Student: The antibody covers one face of its target, where strands carrying valines, threonine, histidine and tyrosines meet loops rich in glycine and glutamate, with lysines scattered around the edge. The target is a bacterial cupin domain-containing protein, and the binder is an Fv with a heavy chain (HC) and a light chain (LC), each numbered straight through from its first residue.
Target sequence: MKIKTLYLKNLKKYKKFLKRDVDAIRYSSGIVVLKKGESVGEHKTEGVEEIVVVLEGEATVVIEGKKYKRLKAPSVAYIPPNVVHNVVNNSSKILKYIYITTKV
Starting binder, HC and LC: VH: QVHLVQSGAEVKKPGASVKVSCKASGYTNTFSPIHWVRQAPGQRLEWMGWINRVLDIIRYSQKFQDRVTITRDTSASTAYMELSSLRSEDTAVYYCALGYFRISFKGNSIWGQGTMVTVSS VL: DIVMTQSPDSLAVSLGERATINCKSSQNLYYEFYGKNRLAWYQQKPGQPPKLLFYWTSSRASGVPDRFSGSGSGTDFTLTISSLQAEDVAVYYCHQFNYESQTFGGGTKVEIK

In silico complex, binder last:
Amino acid sequence: MKIKTLYLKNLKKYKKFLKRDVDAIRYSSGIVVLKKGESVGEHKTEGVEEIVVVLEGEATVVIEGKKYKRLKAPSVAYIPPNVVHNVVNNSSKILKYIYITTKV
Amino acid sequence: QVHLVQSGAEVKKPGASVKVSCKASGYTNTFSPIHWVRQAPGQRLEWMGWINRVLDIIRYSQKFQDRVTITRDTSASTAYMELSSLRSEDTAVYYCALGYFRISFKGNSIWGQGTMVTVSS
Amino acid sequence: DIVMTQSPDSLAVSLGERATINCKSSQNLYYEFYGKNRLAWYQQKPGQPPKLLFYWTSSRASGVPDRFSGSGSGTDFTLTISSLQAEDVAVYYCHQFNYESQTFGGGTKVEIK
């Protein structure tokens, strides 16, 4: 495993940063860029836990299809294992955030 | 215009495996999952699974999870579905679909042309 | 798994008359965050892949004629063709798209009487 860096200025679309078992032992990570009304789609933290770091704009984290949290930049959220969630840009600004998942 | 182009028809013997490819041509939304859906002759559509190519997250139907493997290539817009331990009841048309259940304002889905897989002794 | 039950299995309707297709789910399809139900409708003609008509119950897909409408909530849903045209002869499927699993109805074949 090597030291890996990524400069985020001017990033305009999704960029994978760390692939588990390739770039890192336990981590998977990427930078997400969402326009107004876009989302990453429903997914589950299976065998992982997740940190979301909001860098720009506002994320709406939808939890199990009913609860949600609005996270304005700068902010961080923890998503425990086995949670079905979605990240939605319900604001008028571009949303940029980092996700980091780690094996449990 | 986005098109999904699938690999050609296949004839297989029971116990074999089949791997169907699905290539997206044109611009695609990076977060749209690719779904795999099959239809046996005269029967309903059956969902097999999906892959979110961006997050590298795969979801399998409980019915198929022990025999289906969904993958993608690392650099191209191609997804694959491999079904193992084939039986005669696996004879069906296999479809891939993109953007199928996104909450996008357009509400469009895009389907491949289908791949006929025939399993016969 | 969520069972999707369509009725009728087949339907013969005169040109210009109303066709009504019902779909019932074994579980409530309501997605609270959007305030909408996770139900879609498809049209399929022989030798062709399915064509999306509606998603989220009543959200019209691009290119779907105004004579089609989708309605319902919870467990009971309806696809209506207000004035049947010759090109509407097809099999129609409802579809639930819950995260855990997805299920299609058995289909309703619509024919001209």

Tutor: Everything we say about them is computed: the complexes are models, and the binding outcomes are predictions drawn from those models, not measurements. In the starting model, HC F31 (CDR-H1) and L55 (CDR-H2) lie against the target's nonpolar strand residues, while the side chain of HC N52 hydrogen-bonds to the backbone of target V40. LC F33 (CDR-L1) sits on target T60, V62 and Y68, LC Y99 (CDR-L3) covers H43 and its neighbors, and two salt bridges, HC R59 to E46 and LC R38 to E42, help hold the edges.

Student: Take HC F31L/L55F/D56N with LC Y34F. F31 touches target Y14, V32, L34 and V40; L55 touches V40, H43 and Y99; D56 only comes near K16, and Y34 has no steady contact. Good or bad for binding?

Tutor: Bad, and by a wide margin, according to the prediction, so the starting design stays the reference. L31 keeps only Y14, F55 keeps only Y99, and the whole pose shifts, costing N52 its bond to V40. Leucine is smaller than phenylalanine and may fill the F31 site poorly, but four edits came together and none can be blamed alone.

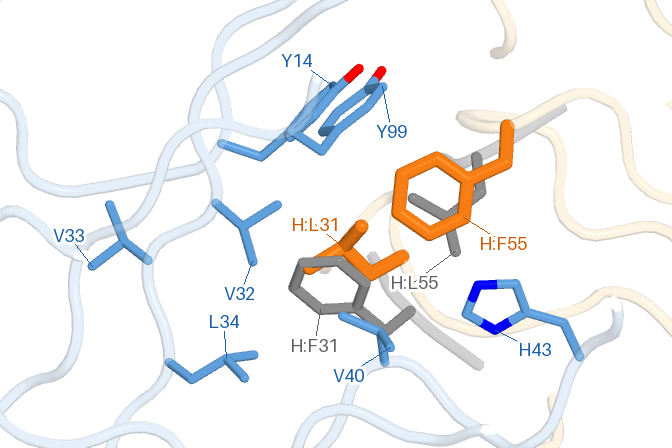
Close-up of HC F31L and L55F, with the old side chains in gray, the new ones in orange and target residues including Y14, V32, V40 and Y99 in blue. Dashes in these pictures mark polar contacts in a single prediction; some don't hold up in repeat predictions, and the text doesn't count them.

Student: What happens to binding with HC F101L, in CDR-H3? F101 makes no steady contact with the target.

Tutor: It likely goes up, a plain predicted gain, and this mutant becomes the reference. L101 now packs on target V40, and its backbone hydrogen-bonds to S39. A smaller, flexible nonpolar side chain probably settles against the valine more easily than the phenylalanine did.

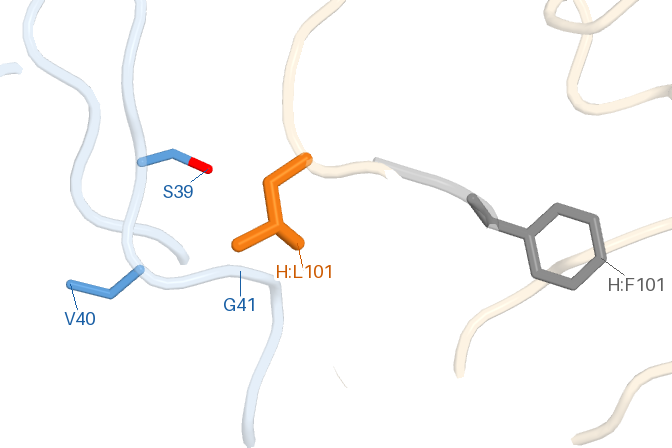
Close-up of HC F101L near target S39, V40 and G41, with the old binder laid onto the new pose.

Student: Say whether LC F33Y hurts or helps. F33 packs on target T60, V62 and Y68, and its backbone pairs with the backbone of G65.

Tutor: Neither; predicted binding is about the same, and the reference stays. Y33 keeps all of that, packs on G65 as well and adds a hydrogen bond to N90. Perhaps the new bond only repays the cost of taking a polar hydroxyl out of water.

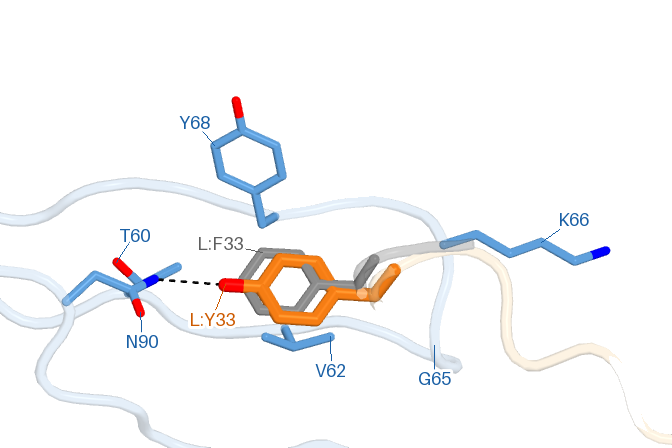
Close-up of LC F33Y with target T60, V62, G65, Y68 and N90.

Student: Does HC V54A damage binding? V54, in CDR-H2, packs on target Y14 and hydrogen-bonds to it through its backbone.

Tutor: It doesn't; binding is predicted to improve plainly, and the edit is carried forward in a new reference. A54 keeps both contacts with Y14. Elsewhere LC F33 now packs on G65, while HC F31 lets go of L34. These contacts don't really explain the gain, though alanine's smaller size may ease the fit.

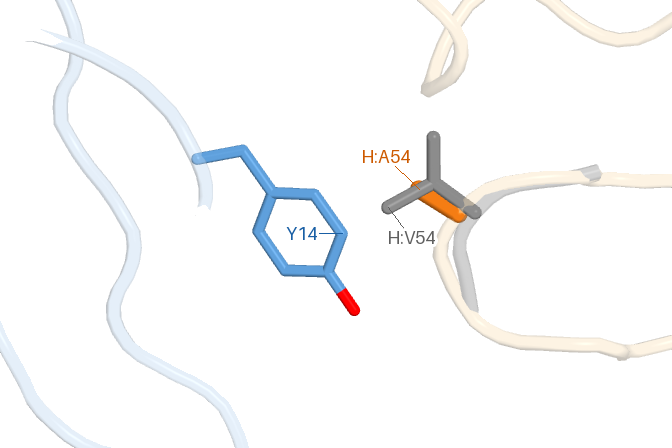
Close-up of HC V54A beside target Y14.

Student: HC L55F came up earlier in a group. Alone, is it good or bad? In the current reference L55 packs on target H43 and Y99.

Tutor: Neither good nor bad: the model predicts about equal binding, so the reference keeps L55. F55 holds H43 and Y99 and adds V32 and V40. The larger ring reaches more of the surface, yet extra contact evidently needn't mean extra predicted affinity.

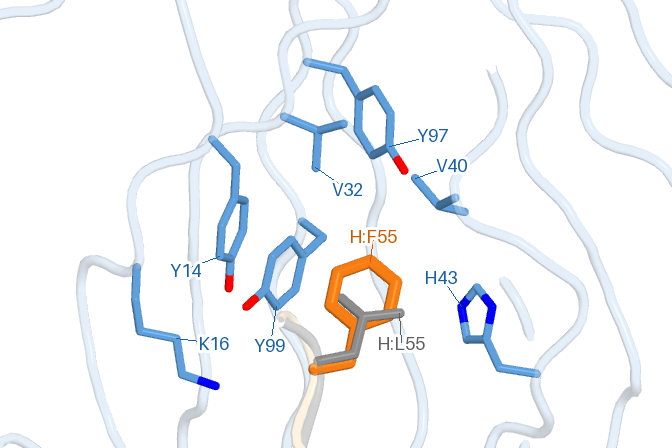
Close-up of HC L55F with target V32, V40, H43 and Y99.

Student: And if LC F33, which sits on T60, V62, G65 and Y68, becomes lysine? What does F33K do?

Tutor: Binding likely goes down, by a lot, and the reference is unchanged. The model finds no pose for this mutant that can be trusted, so there are no new contacts to read. A charged side chain is probably a poor match for the largely nonpolar patch that F33 covers.

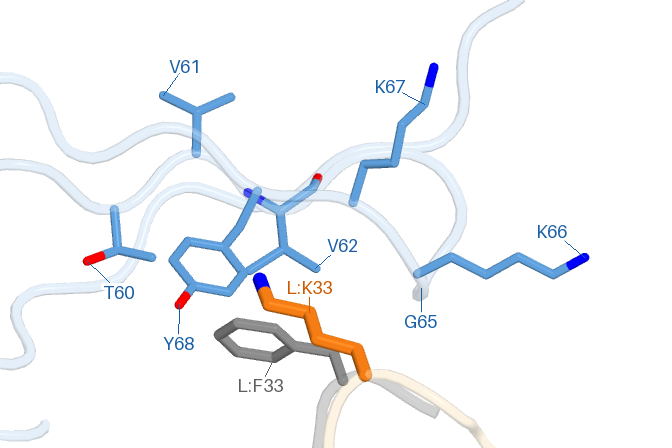
Close-up of LC F33K, laid onto the earlier design's pose, with target T60, V62, K66 and Y68.

Student: Does HC N52H hurt or help? N52's side chain hydrogen-bonds to the backbone of target V40.

Tutor: It hurts, in a plain predicted loss, and the reference stays. H52 still makes the V40 bond, but two others vanish: the one from HC L101's backbone to S39, and the one from LC Y99's side chain to the backbone of K44. The bulkier histidine may disturb its surroundings.

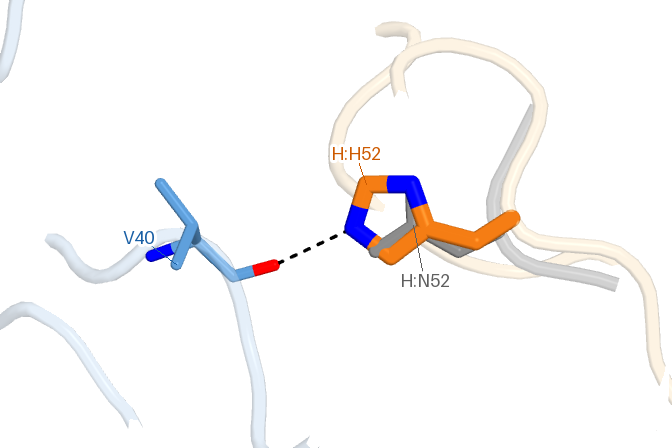
Close-up of HC N52H beside target V40.

Student: Would LC Y99L damage binding? Y99 packs on target E42, H43, K44 and V84 and hydrogen-bonds to the backbone of K44.

Tutor: It would; binding is predicted to be worse, and Y99 remains in the reference. L99 still touches E42, H43 and V84 but loses K44 altogether. Leucine has neither the ring nor the hydroxyl, which likely accounts for the loss.

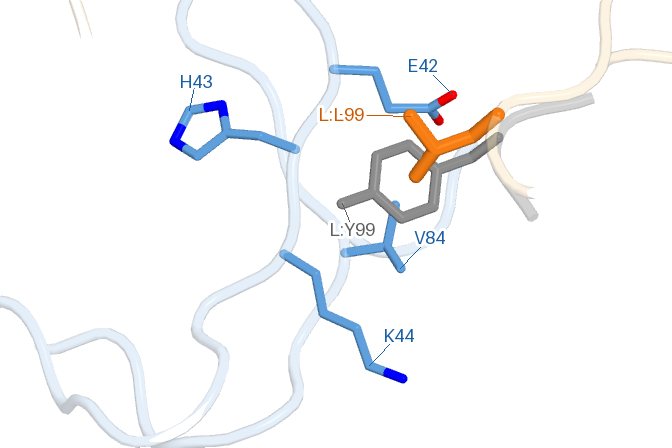
Close-up of LC Y99L with target E42, H43, K44 and V84.

Student: Back to LC F33Y, now that the reference carries HC V54A and F33 already packs on G65. Good or bad this time?

Tutor: Neither again, on the model's estimate; the reference stays as it is. Y33 keeps every contact of F33 and gains the bond to target N90. The same balance as before, a bond gained against a hydroxyl to bury, would fit.

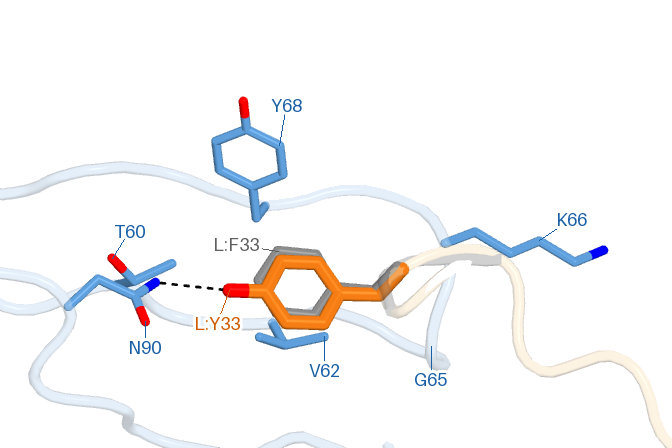
Close-up of LC F33Y with target T60, V62, G65, Y68 and N90, on the updated reference.

Student: What happens with HC L55F/L101F and LC F33E/Y99F together? L55 touches H43 and Y99, L101 touches S39 and V40, and F33 and Y99 hold the patches we've described.

Tutor: Binding likely goes down, plainly, so the reference is kept. F55 gains V32 and V40, but F101 merely hovers near G37, E38 and S39. E33 keeps V62 and its backbone pairing with G65, losing the rest, and F99 keeps its packing without the bond to K44. L55F alone was neutral, so the harm probably lies among the others; a charge on F33's nonpolar patch is one suspect.

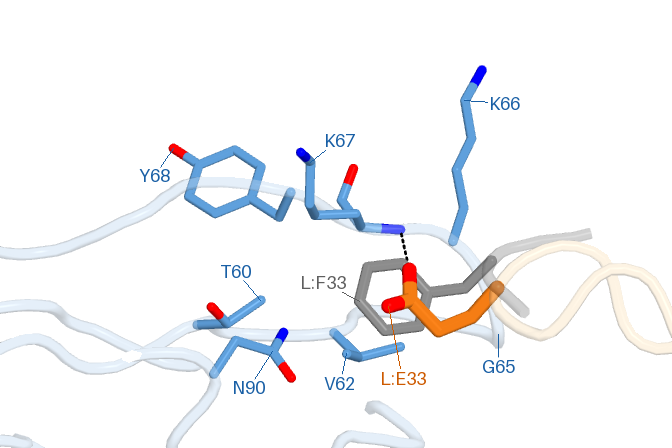
Close-up of LC F33E with target T60, V62, G65, K66 and Y68.

Student: Does HC N52K help or hurt, given N52's single bond to the backbone of V40?

Tutor: It hurts, with a large predicted drop, and N52 stays in the reference. Oddly, K52 hydrogen-bonds to the backbone of V40, G41 and E42, and LC Y31 now packs on E42; only L101's bond to S39 is lost. The contacts don't explain so big a fall. Lysine's length and charge may carry a cost they don't show.

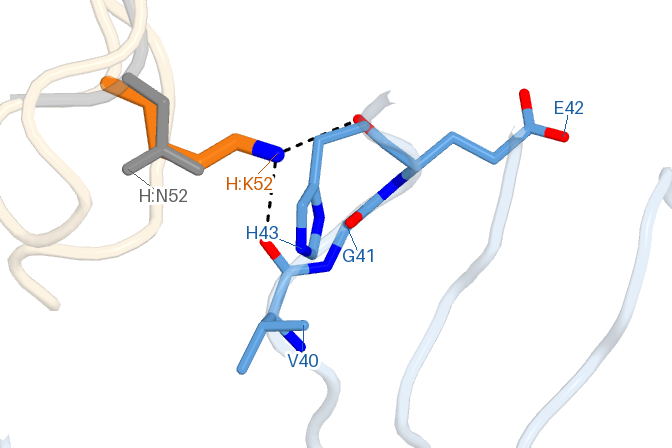
Close-up of HC N52K with target V40, G41, E42 and H43.

Student: Does the mutant HC F31W/L55I with LC F33Y/Y99D damage binding? F31 now rests on Y14, V32 and V40, and the other three positions have their usual contacts.

Tutor: It does; predicted binding suffers badly, and the reference holds. No reliable pose comes out, so none of the new side chains can be placed. F33Y was neutral alone, which points to the other edits. Y99D would put an acid where tyrosine packed on E42, and like charges repel, but that is only a suspicion.

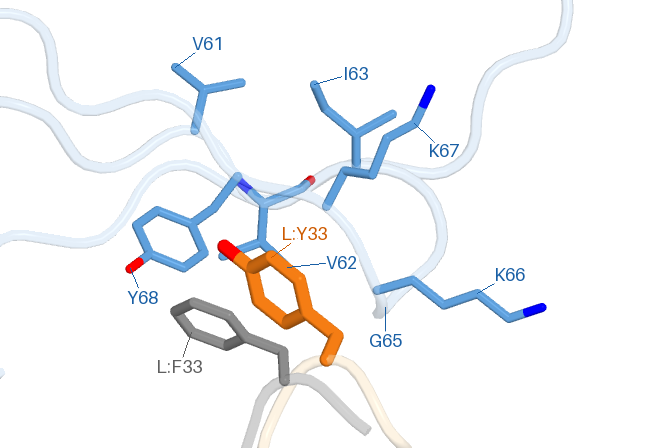
Close-up of LC F33Y, laid onto the earlier design's pose, with target V62, G65, K66 and Y68.

Student: HC I57W, then. I57, in CDR-H2, packs on target H43. Good or bad?

Tutor: Bad, by a plain margin in the prediction, so I57 stays. W57 packs on both V40 and H43, but HC L55 moves from H43 to Y14, and the bonds from L101 to S39 and from LC Y99 to K44 disappear. HC I103 gains G37. Tryptophan is probably too bulky here and pushes its neighbors aside.

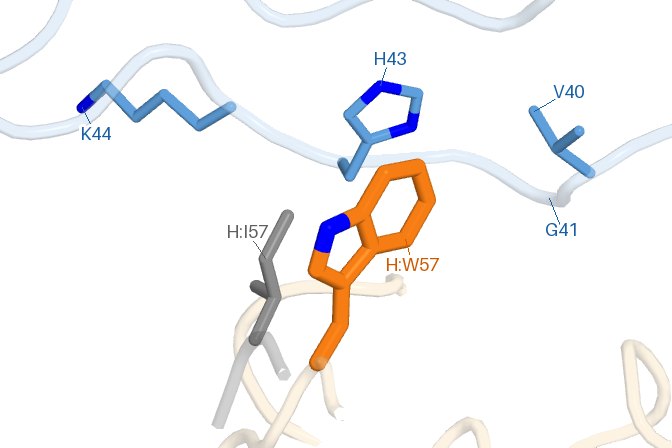
Close-up of HC I57W with target V40, G41, H43 and K44.

Student: What if I57W comes with HC F31M/R102Y and LC Y31F? R102 only hovers near K36, G37 and E38, and LC Y31 packs on G65.

Tutor: Binding likely goes down a long way, and the reference is unchanged. M31 loses V32, W57 again covers V40 and H43, Y102 merely nears S39 and N86, and F31 in the light chain adds V62. L55 again leaves H43 for Y14, L101's bond to S39 goes, and LC F33 loses G65. I57W was harmful alone, so it probably contributes; the other shares are unknown.

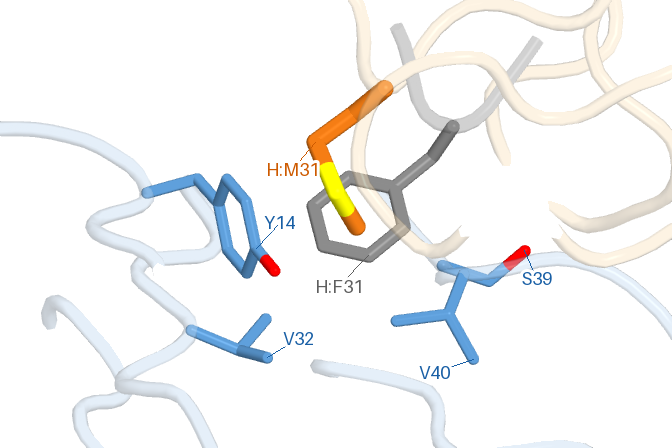
Close-up of HC F31M with target Y14, V32, S39 and V40.

Student: Now HC S32N/L55F/R102E/I103N. S32 has no steady contact, L55 packs on H43 and Y99, R102 hovers near the loop, and I103 packs on V88. Help or hurt?

Tutor: It helps: a plain predicted gain, and all four edits enter the new reference. E102 packs on S39 and hydrogen-bonds to S39 and N86. N103 packs on G37 and E38, and its side chain bonds to the backbone of G37. F55 adds V40, LC Y31 bonds to E42, N32 still touches nothing steadily, and L101's bond to S39 is lost. Polar side chains probably suit this polar loop, but the edits weren't separated. L55F alone was neutral.

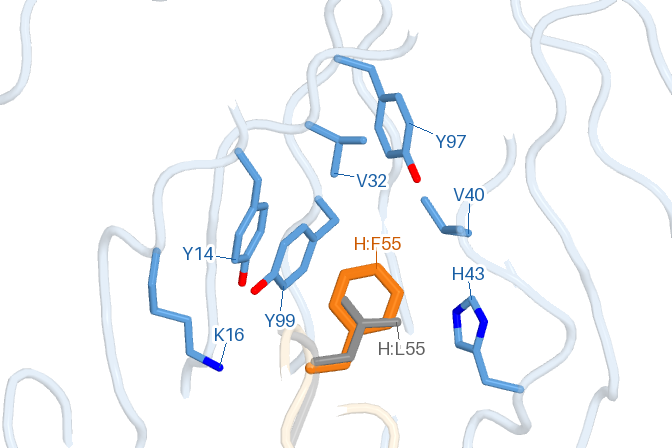
Close-up of HC L55F with target V32, V40, H43 and Y99.

Student: Does HC F31V/A54L/I57F with LC F33I damage binding? F31 packs on Y14, V32 and V40, A54 on Y14, I57 on H43, and F33 on its usual patch.

Tutor: It does, and severely by the prediction, so the reference stands. There is again no dependable pose, hence no new contacts to compare. Valine and isoleucine are smaller than the phenylalanines they replace and may cover less surface, but the four effects can't be separated.

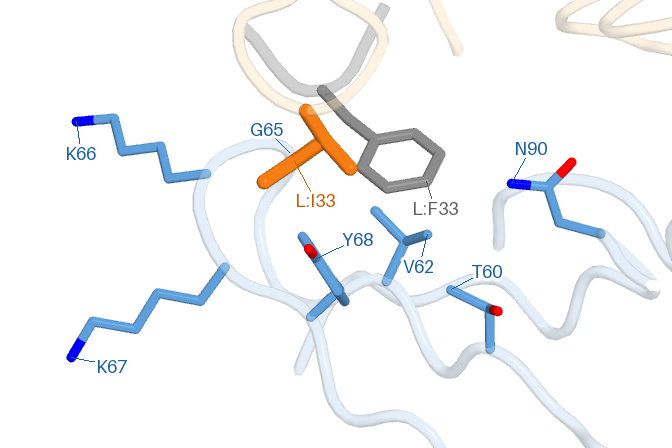
Close-up of LC F33I with target T60, V62, G65 and Y68.

Student: Which design leads overall?

Tutor: The reference we just kept, with HC S32N, V54A, L55F, F101L, R102E and I103N. It is predicted to bind far better than the starting design, though whether it really binds is unknown.
Best design, HC and LC: VH: QVHLVQSGAEVKKPGASVKVSCKASGYTNTFNPIHWVRQAPGQRLEWMGWINRAFDIIRYSQKFQDRVTITRDTSASTAYMELSSLRSEDTAVYYCALGYLENSFKGNSIWGQGTMVTVSS VL: DIVMTQSPDSLAVSLGERATINCKSSQNLYYEFYGKNRLAWYQQKPGQPPKLLFYWTSSRASGVPDRFSGSGSGTDFTLTISSLQAEDVAVYYCHQFNYESQTFGGGTKVEIK

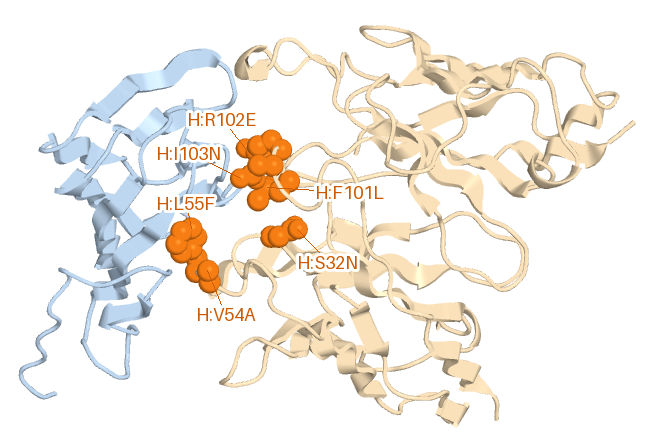
The whole complex, target in pale blue and binder in pale orange, with the side chains that differ from the start as orange spheres.

Student: So what does this target want from a binder?

Tutor: The predictions favor an aromatic at LC 33 over T60, V62 and Y68: phenylalanine and tyrosine score alike, lysine fails badly, and glutamate and isoleucine appear only in losing groups. They favor tyrosine at LC 99, for its ring and its polar group. HC F31 looks worth keeping, since every mutant that replaces it falls far, though always alongside other edits.

In CDR-H2, asparagine suits position 52 better than histidine or lysine, a small alanine suits 54, and isoleucine at 57 beats tryptophan. Position 55 takes leucine or phenylalanine about equally. In CDR-H3, leucine at 101 beats the original phenylalanine, and glutamate at 102 with asparagine at 103 looks promising beside S39 and G37, though only as part of a group.

What to avoid is charge on the nonpolar patch under LC F33, and bulk at HC 57. Nor should contacts simply be counted: N52K gains hydrogen bonds and is still predicted to bind far worse.